A minibinder on the surface of a BFN domain

The binder covers a mixed surface on its target, a bacterial BFN domain-containing protein. A helix and tail at the end of the target chain offer hydrophobic side chains, with charged residues beside them and a patch of strands and loops beyond.

Target sequence: MESKDFVEAREVYIKTDRIQGNMVVLKESENDTHYFLMFVGDAEITAIAKEKGLVEPKRPLTHDLYISILNRSGVVIERVEIFAMQENTYYAKIYVRIQGEEAVFDSRPSDAVALALHQKCPIMVSKKLLRRELSPEEIQEYEMIVRTVKF

The 63-residue starting binder: SEEEFKRKALAAMIVLREMVEKKTAGKPPEEQELIKEQARKEGVYILANIRDGGPPDYLPFNQ

Here is the predicted structure of the unmutated complex.
């Protein structure tokens, strides 16, 4: 997969809601009209919120512990990639360097985002996974179609 | 093509309806309406994804 098929998400936003659930939004920049959206569980949103400085858990979270172990072992997390969606599941990779050698691990996107925020390394998102802001005309058109389905 | 879009849109909206029925079952009317309102918003983006030729199994509401 070519690197030009990715954008770097420089902005991470989170929102929690009892009905809608926990949302994570990734954007290349604040003013970007394209964004990545995922829904995550309570533990996952807490990890991301902690890395953003929005909460201060009393004890280290699980990712805090293993990052400490990795750092002491000389393992460097270089970047993460959210690269695919299949059967309503997003897929991520974590790229690391272990003793000068590159290694790649599968990860849940929520874990990858939390790690990248902690390590301040790039978060890459495949362009094919982005939503775009819709024009008012497009929203109106699609709303009319959605309203034909009664729930 | 427009006919292909309409066919895919109908199929996706039927799936969306089924998901909404499952999520609202047994809930108070107030919560049911919030779930339905969110589903309508997600439906818009599902249709936009179909129009744009995006991933065929894109159902973010179900995650």
């Amino acid at each position: 997969m070519e690197s030009k098929d990715f954008v770097e998400a420089r902005e991470v936003y989170i929102k929690t809601d009892r009905i809608q659930g926990n949302m994570v939004v990734l954007k290349e920049s604040e003013n970007d009209t394209h964004y990545f959206l995922m829904f995550v569980g309570d533990a996952e949103i807490t990890a991301i919120a902690k890395e953003k400085g929005l909460v201060e858990p009393k004890r280290p979270l699980t990712h805090d512990l293993y990052i400490s172990i990795l750092n002491r072992s000389g393992v460097v997390i270089e970047r993460v990639e959210i690269f695919a969606m299949q059967e309503n599941t997003y897929y991520a990779k974590i790229y690391v360097r272990i003793q000068g050698e590159e290694a790649v691990f599968d990860s849940r996107p929520s874990d990858a985002v939390a790690l990248a925020l902690h390590q301040k390394c790039p978060i890459m998102v495949s362009k094919k996974l982005l939503r775009r802001e819709l024009s008012p005309e497009e929203i109106q058109e699609y709303e009319m179609i959605v309203r034909t389905v009664k729930f | 093509s427009e006919e292909e879009f309409k066919r895919k849109a109908l199929a996706a909206m039927i799936v969306l309806r089924e998901m909404v029925e499952k999520k609202t079952a047994g809930k108070p009317p107030e919560e049911q309406e919030l779930i339905k309102e969110q589903a309508r918003k997600e439906g818009v983006y599902i249709l936009a994804n179909i129009r744009d030729g995006g991933p065929p199994d894109y159902l973010p509401f179900n995650q």

All structures and binding effects here come from computation, not measurement. Each step is compared with the reference, the best design so far, which at first is the starting binder. Residues belong to the binder unless marked as the target's.

We first try K36V; predicted binding holds steady. Lys36, in helix 2, lies against target Phe151 and hydrogen-bonds to its backbone. Valine keeps only the packing, and Ala39 loses touch with the same residue. The hydrogen bond appears dispensable, but without a gain Lys36 stays.

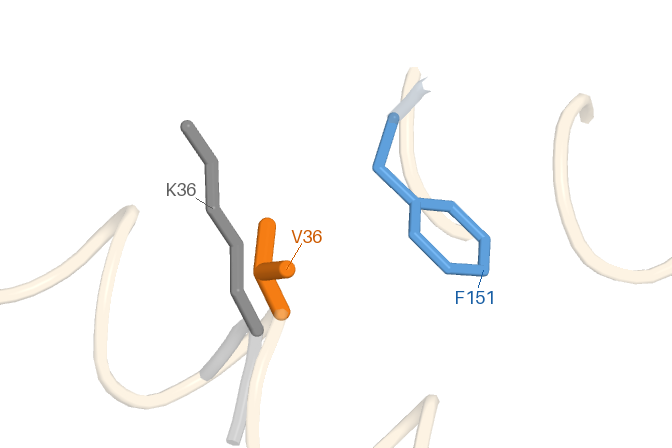
K36V beside target Phe151, with the old side chain gray, the new one orange and the target residue blue. Only one of the repeated predictions is pictured each time, with dashes for its possible hydrogen bonds; the text counts only contacts that most of the models share.

After F5L/D57K, the binder is expected to match the reference in affinity. Phe5 in helix 1 rests on target Ile145, while loop residue Asp57 grazes target Met85 through Asn88. Neither replacement makes a steady contact. Arg51 gains packing on target Tyr142, which may offset these and other losses.

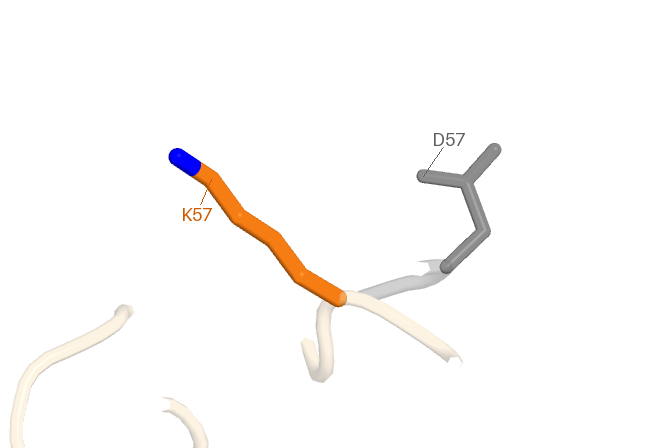
D57K, with no target residue close enough to draw.

In predicted binding, the L47N/Q63L variant is severely impaired. Leu47 in helix 2 sits against target Tyr142 and Ile145, and terminal Gln63 against target Asn88. The variant cannot be placed reliably. A polar amide would suit the hydrophobic site of Leu47 poorly, though either mutation could be responsible.

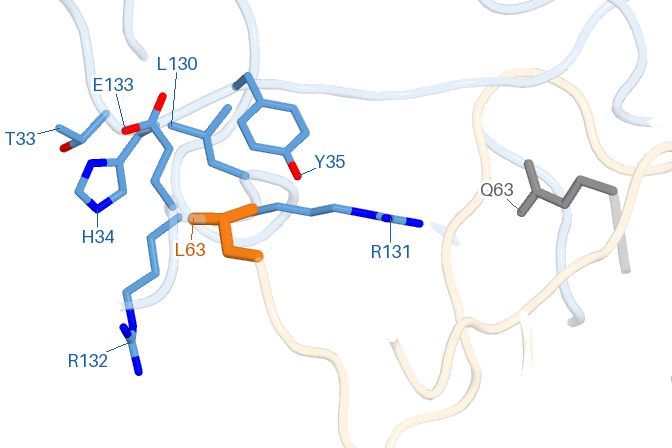
Q63L laid onto the reference pose, near target residues including Tyr35, Leu130 and Arg131.

Here we examine L16K/K36Q, which diminishes modelled binding. Both positions, in helices 1 and 2, still touch target Phe151, and glutamine preserves the backbone hydrogen bond. The cost may come from putting a charge in place of hydrophobic Leu16, or from the lost hydrogen bond between Tyr58 and target Arg131.

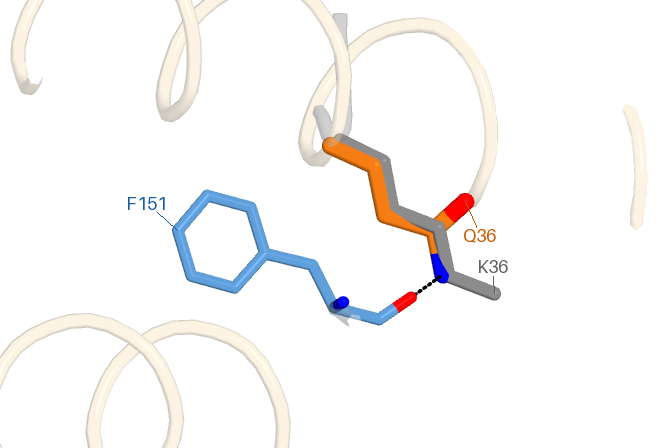
K36Q beside target Phe151.

The F5L/D52N variant loses much of its predicted affinity. Asp52 in helix 2 forms a salt bridge with target Arg132, which neutral asparagine cannot reproduce. The new pose is uncertain, but since F5L is tolerated in an earlier pair, suspicion falls on the missing charge.

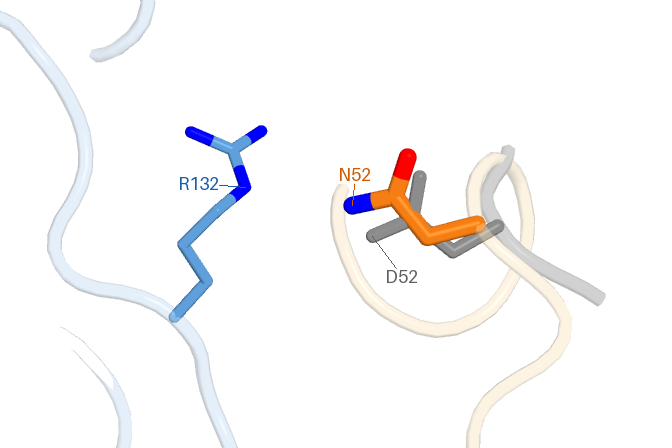
D52N beside target Arg132.

We try D52W alone; binding drops, according to the model. Tryptophan only brushes target Arg132, and the salt bridge is gone. This single mutation strengthens the inference that position 52 needs an acid.

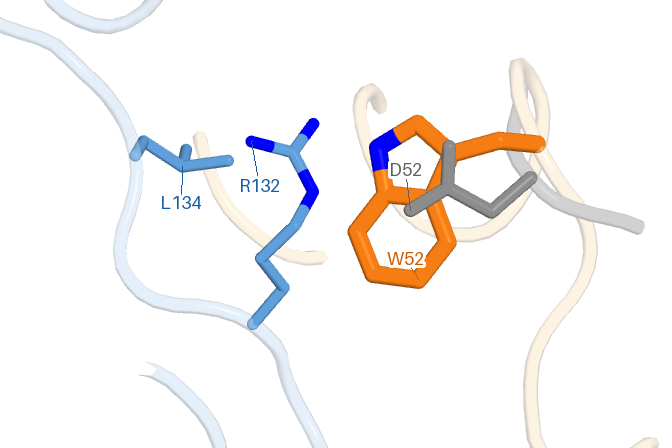
D52W with target Arg132 and Leu134.

After K36Y/L47W, the binder shows a loss in computed affinity. No dependable pose reveals the new contacts. Tryptophan may be too bulky where leucine meets target Tyr142 and Ile145, but tyrosine near target Phe151 could also contribute.

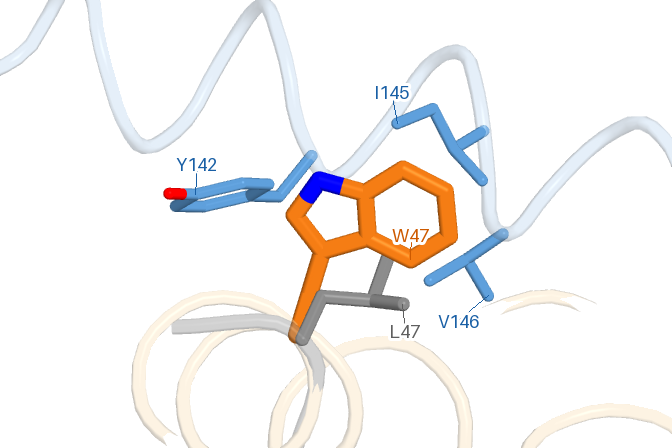
L47W laid onto the reference pose, with target Tyr142, Ile145 and Val146.

As for R51K, predicted binding is essentially unchanged. Arg51 in helix 2 pairs with target Glu141, whereas lysine merely skims target Tyr142. This salt bridge seems to matter less than that of Asp52. The starting binder remains the reference.

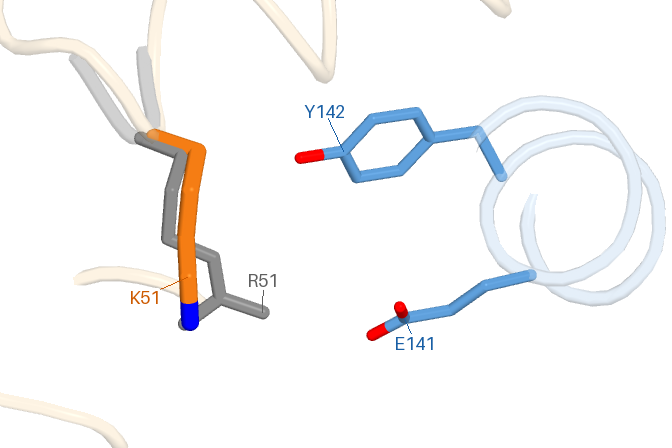
R51K with target Glu141 and Tyr142.

Here we examine L47I, which enhances predicted binding. Isoleucine keeps leucine's contacts with target Tyr142 and Ile145 and adds target Val146. The two side chains are the same size but branch differently, so the gain probably reflects a closer fit to the target helix. L47I joins the reference.

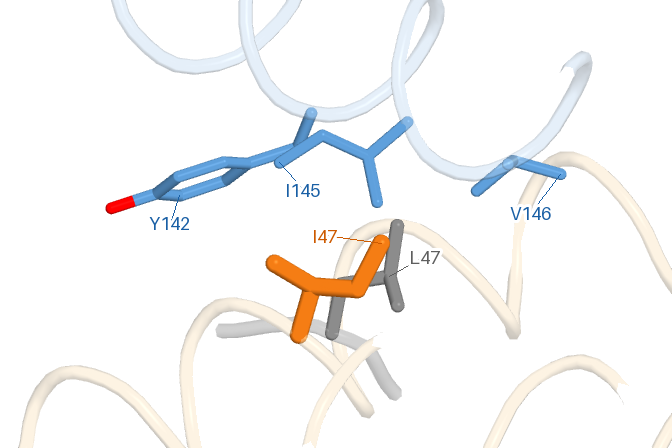
L47I with target Tyr142, Ile145 and Val146.

The K36D/A48I variant loses computed affinity heavily. Its placement is unresolved, so we reason from the reference. Ala48 in helix 2 tucks against target Leu134 and Tyr142, where isoleucine may not fit. Aspartate, meanwhile, lacks the long chain and hydrogen-bond donor that Lys36 offers target Phe151.

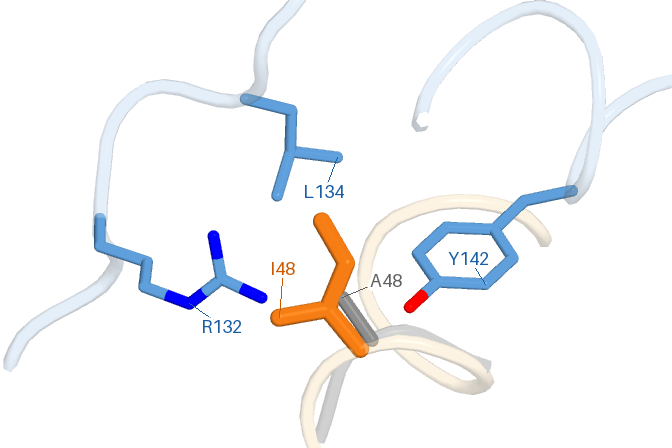
A48I laid onto the reference pose, with target Arg132, Leu134 and Tyr142.

We try R40G/L59A; modelled binding rises sharply. Arg40 in helix 2 contacts target Val146 and Phe151 but lies close to target Arg147. Glycine gives up most of that packing and removes the like charge. In helix 3, Leu59 scarcely reaches target Met85 and Asn88, whereas alanine nestles against target Asn88, Thr89 and Tyr90. Asp57 now packs against and hydrogen-bonds to target Tyr90, and Pro60 meets target Phe39. Less repulsion and closer seating may both help, and both mutations are carried forward.

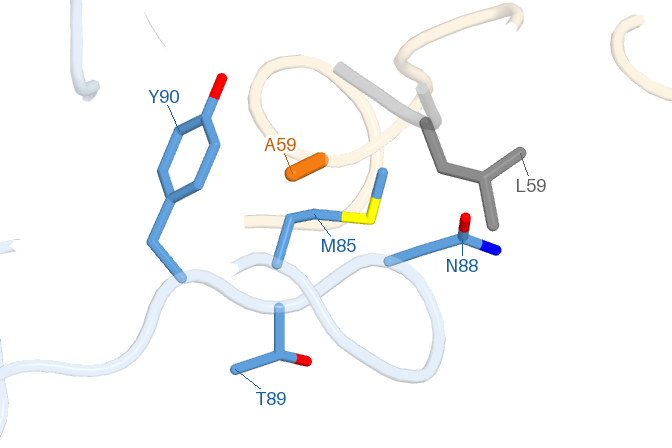
L59A with target Met85, Asn88, Thr89 and Tyr90.

After D57P/A59S, expected affinity falls far below the new reference. Proline forfeits the hold of Asp57 on target Tyr90. Serine makes a backbone hydrogen bond to target Asn88 but loses alanine's packing, and Pro60 also leaves target Tyr90. New contacts elsewhere apparently cannot replace those around this ring.

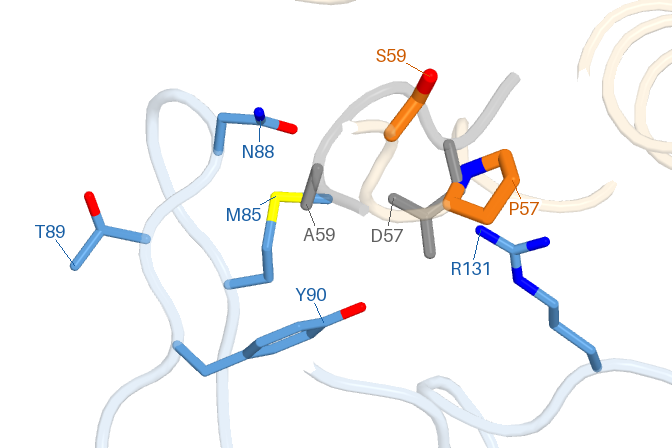
D57P/A59S with target Met85, Asn88, Thr89, Tyr90 and Arg131.

In computed binding, the V44W/Q63Y variant is greatly impaired. Val44 in helix 2 fits against target Tyr142 and Glu143, while Gln63 lightly touches the patch around target Asn88. The variant has no trustworthy pose. Crowding by tryptophan is plausible, but cannot be separated from the effect of tyrosine.

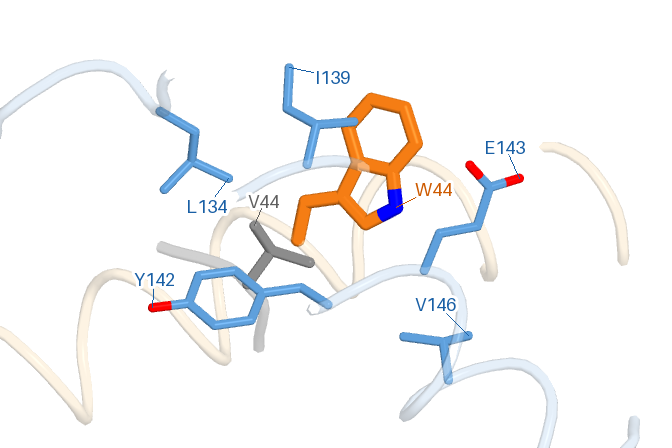
V44W with target Leu134, Ile139, Tyr142, Glu143 and Val146.

Here we examine I47V/D57F, which strongly diminishes predicted binding. Valine, though smaller, still reaches target Tyr142 and Ile145. Phenylalanine lies on target Met85 and Leu129, abandoning target Tyr90, which Pro60 loses too. This again suggests that the contacts of Asp57 matter, although neither pair isolates them.

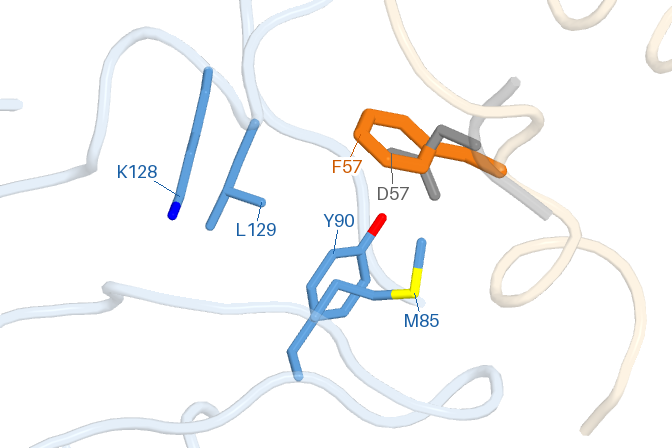
D57F with target Met85, Tyr90, Lys128 and Leu129.

The Q63A variant loses affinity in the model. Glutamine grazes target Phe39, Asn88, Thr89 and Tyr90, and alanine only the first. Leu34 also parts from target Ile19. Such light contacts do not clearly explain the loss.

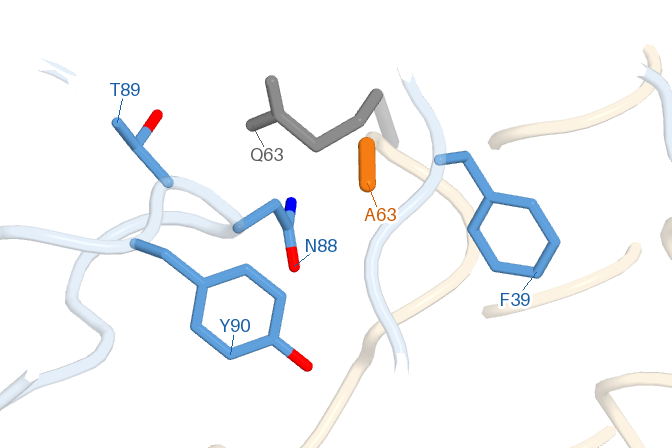
Q63A with target Phe39, Asn88, Thr89 and Tyr90.

We try Q38R/G54K; predicted binding rises. Gln38 in helix 2 hardly meets target Ile19 and Gln20, while the longer arginine rests against target Gln20. Loop residue Gly54 has no steady contact, but lysine hydrogen-bonds to the backbone of target Leu130. Either added contact could account for the gain, and both mutations are kept.

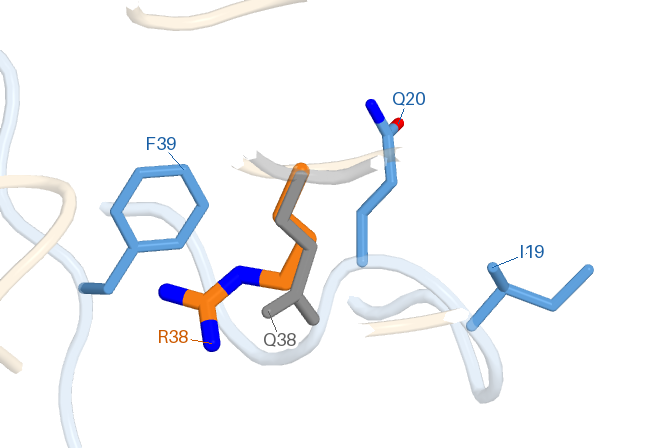
Q38R with target Ile19, Gln20 and Phe39.

The best design overall is Q38R/R40G/L47I/G54K/L59A, predicted to bind far better than the start, with a confidently modelled interface.

Final sequence: SEEEFKRKALAAMIVLREMVEKKTAGKPPEEQELIKERAGKEGVYIIANIRDGKPPDYAPFNQ

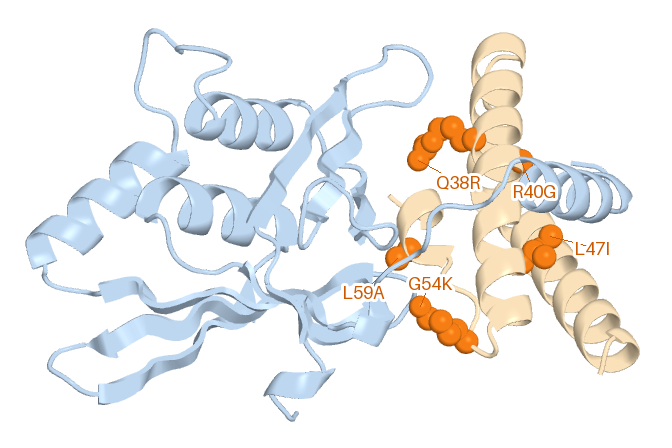
The final complex, with the target pale blue, the binder pale orange and side chains that differ from the start as orange spheres.

The predictions favor compact hydrophobic side chains around target Tyr142: Val44, Ile47 and Ala48. Leu16, Val20 and Lys36 cover target Phe151, with valine also tolerated at 36. They favor an acid at 52 facing target Arg132, and Asp57, Ala59 and Pro60 gathered around target Tyr90, with Gln63 retained. Small residues at 40 and 59 are favored as a pair, as are long basic ones at 38 and 54. With the caution that most were changed in pairs, the things to avoid are bulk at 44, 47 or 48, polarity at 16 or 47, a positive charge near target Arg147, and loss of the contacts with target Arg132 or Tyr90.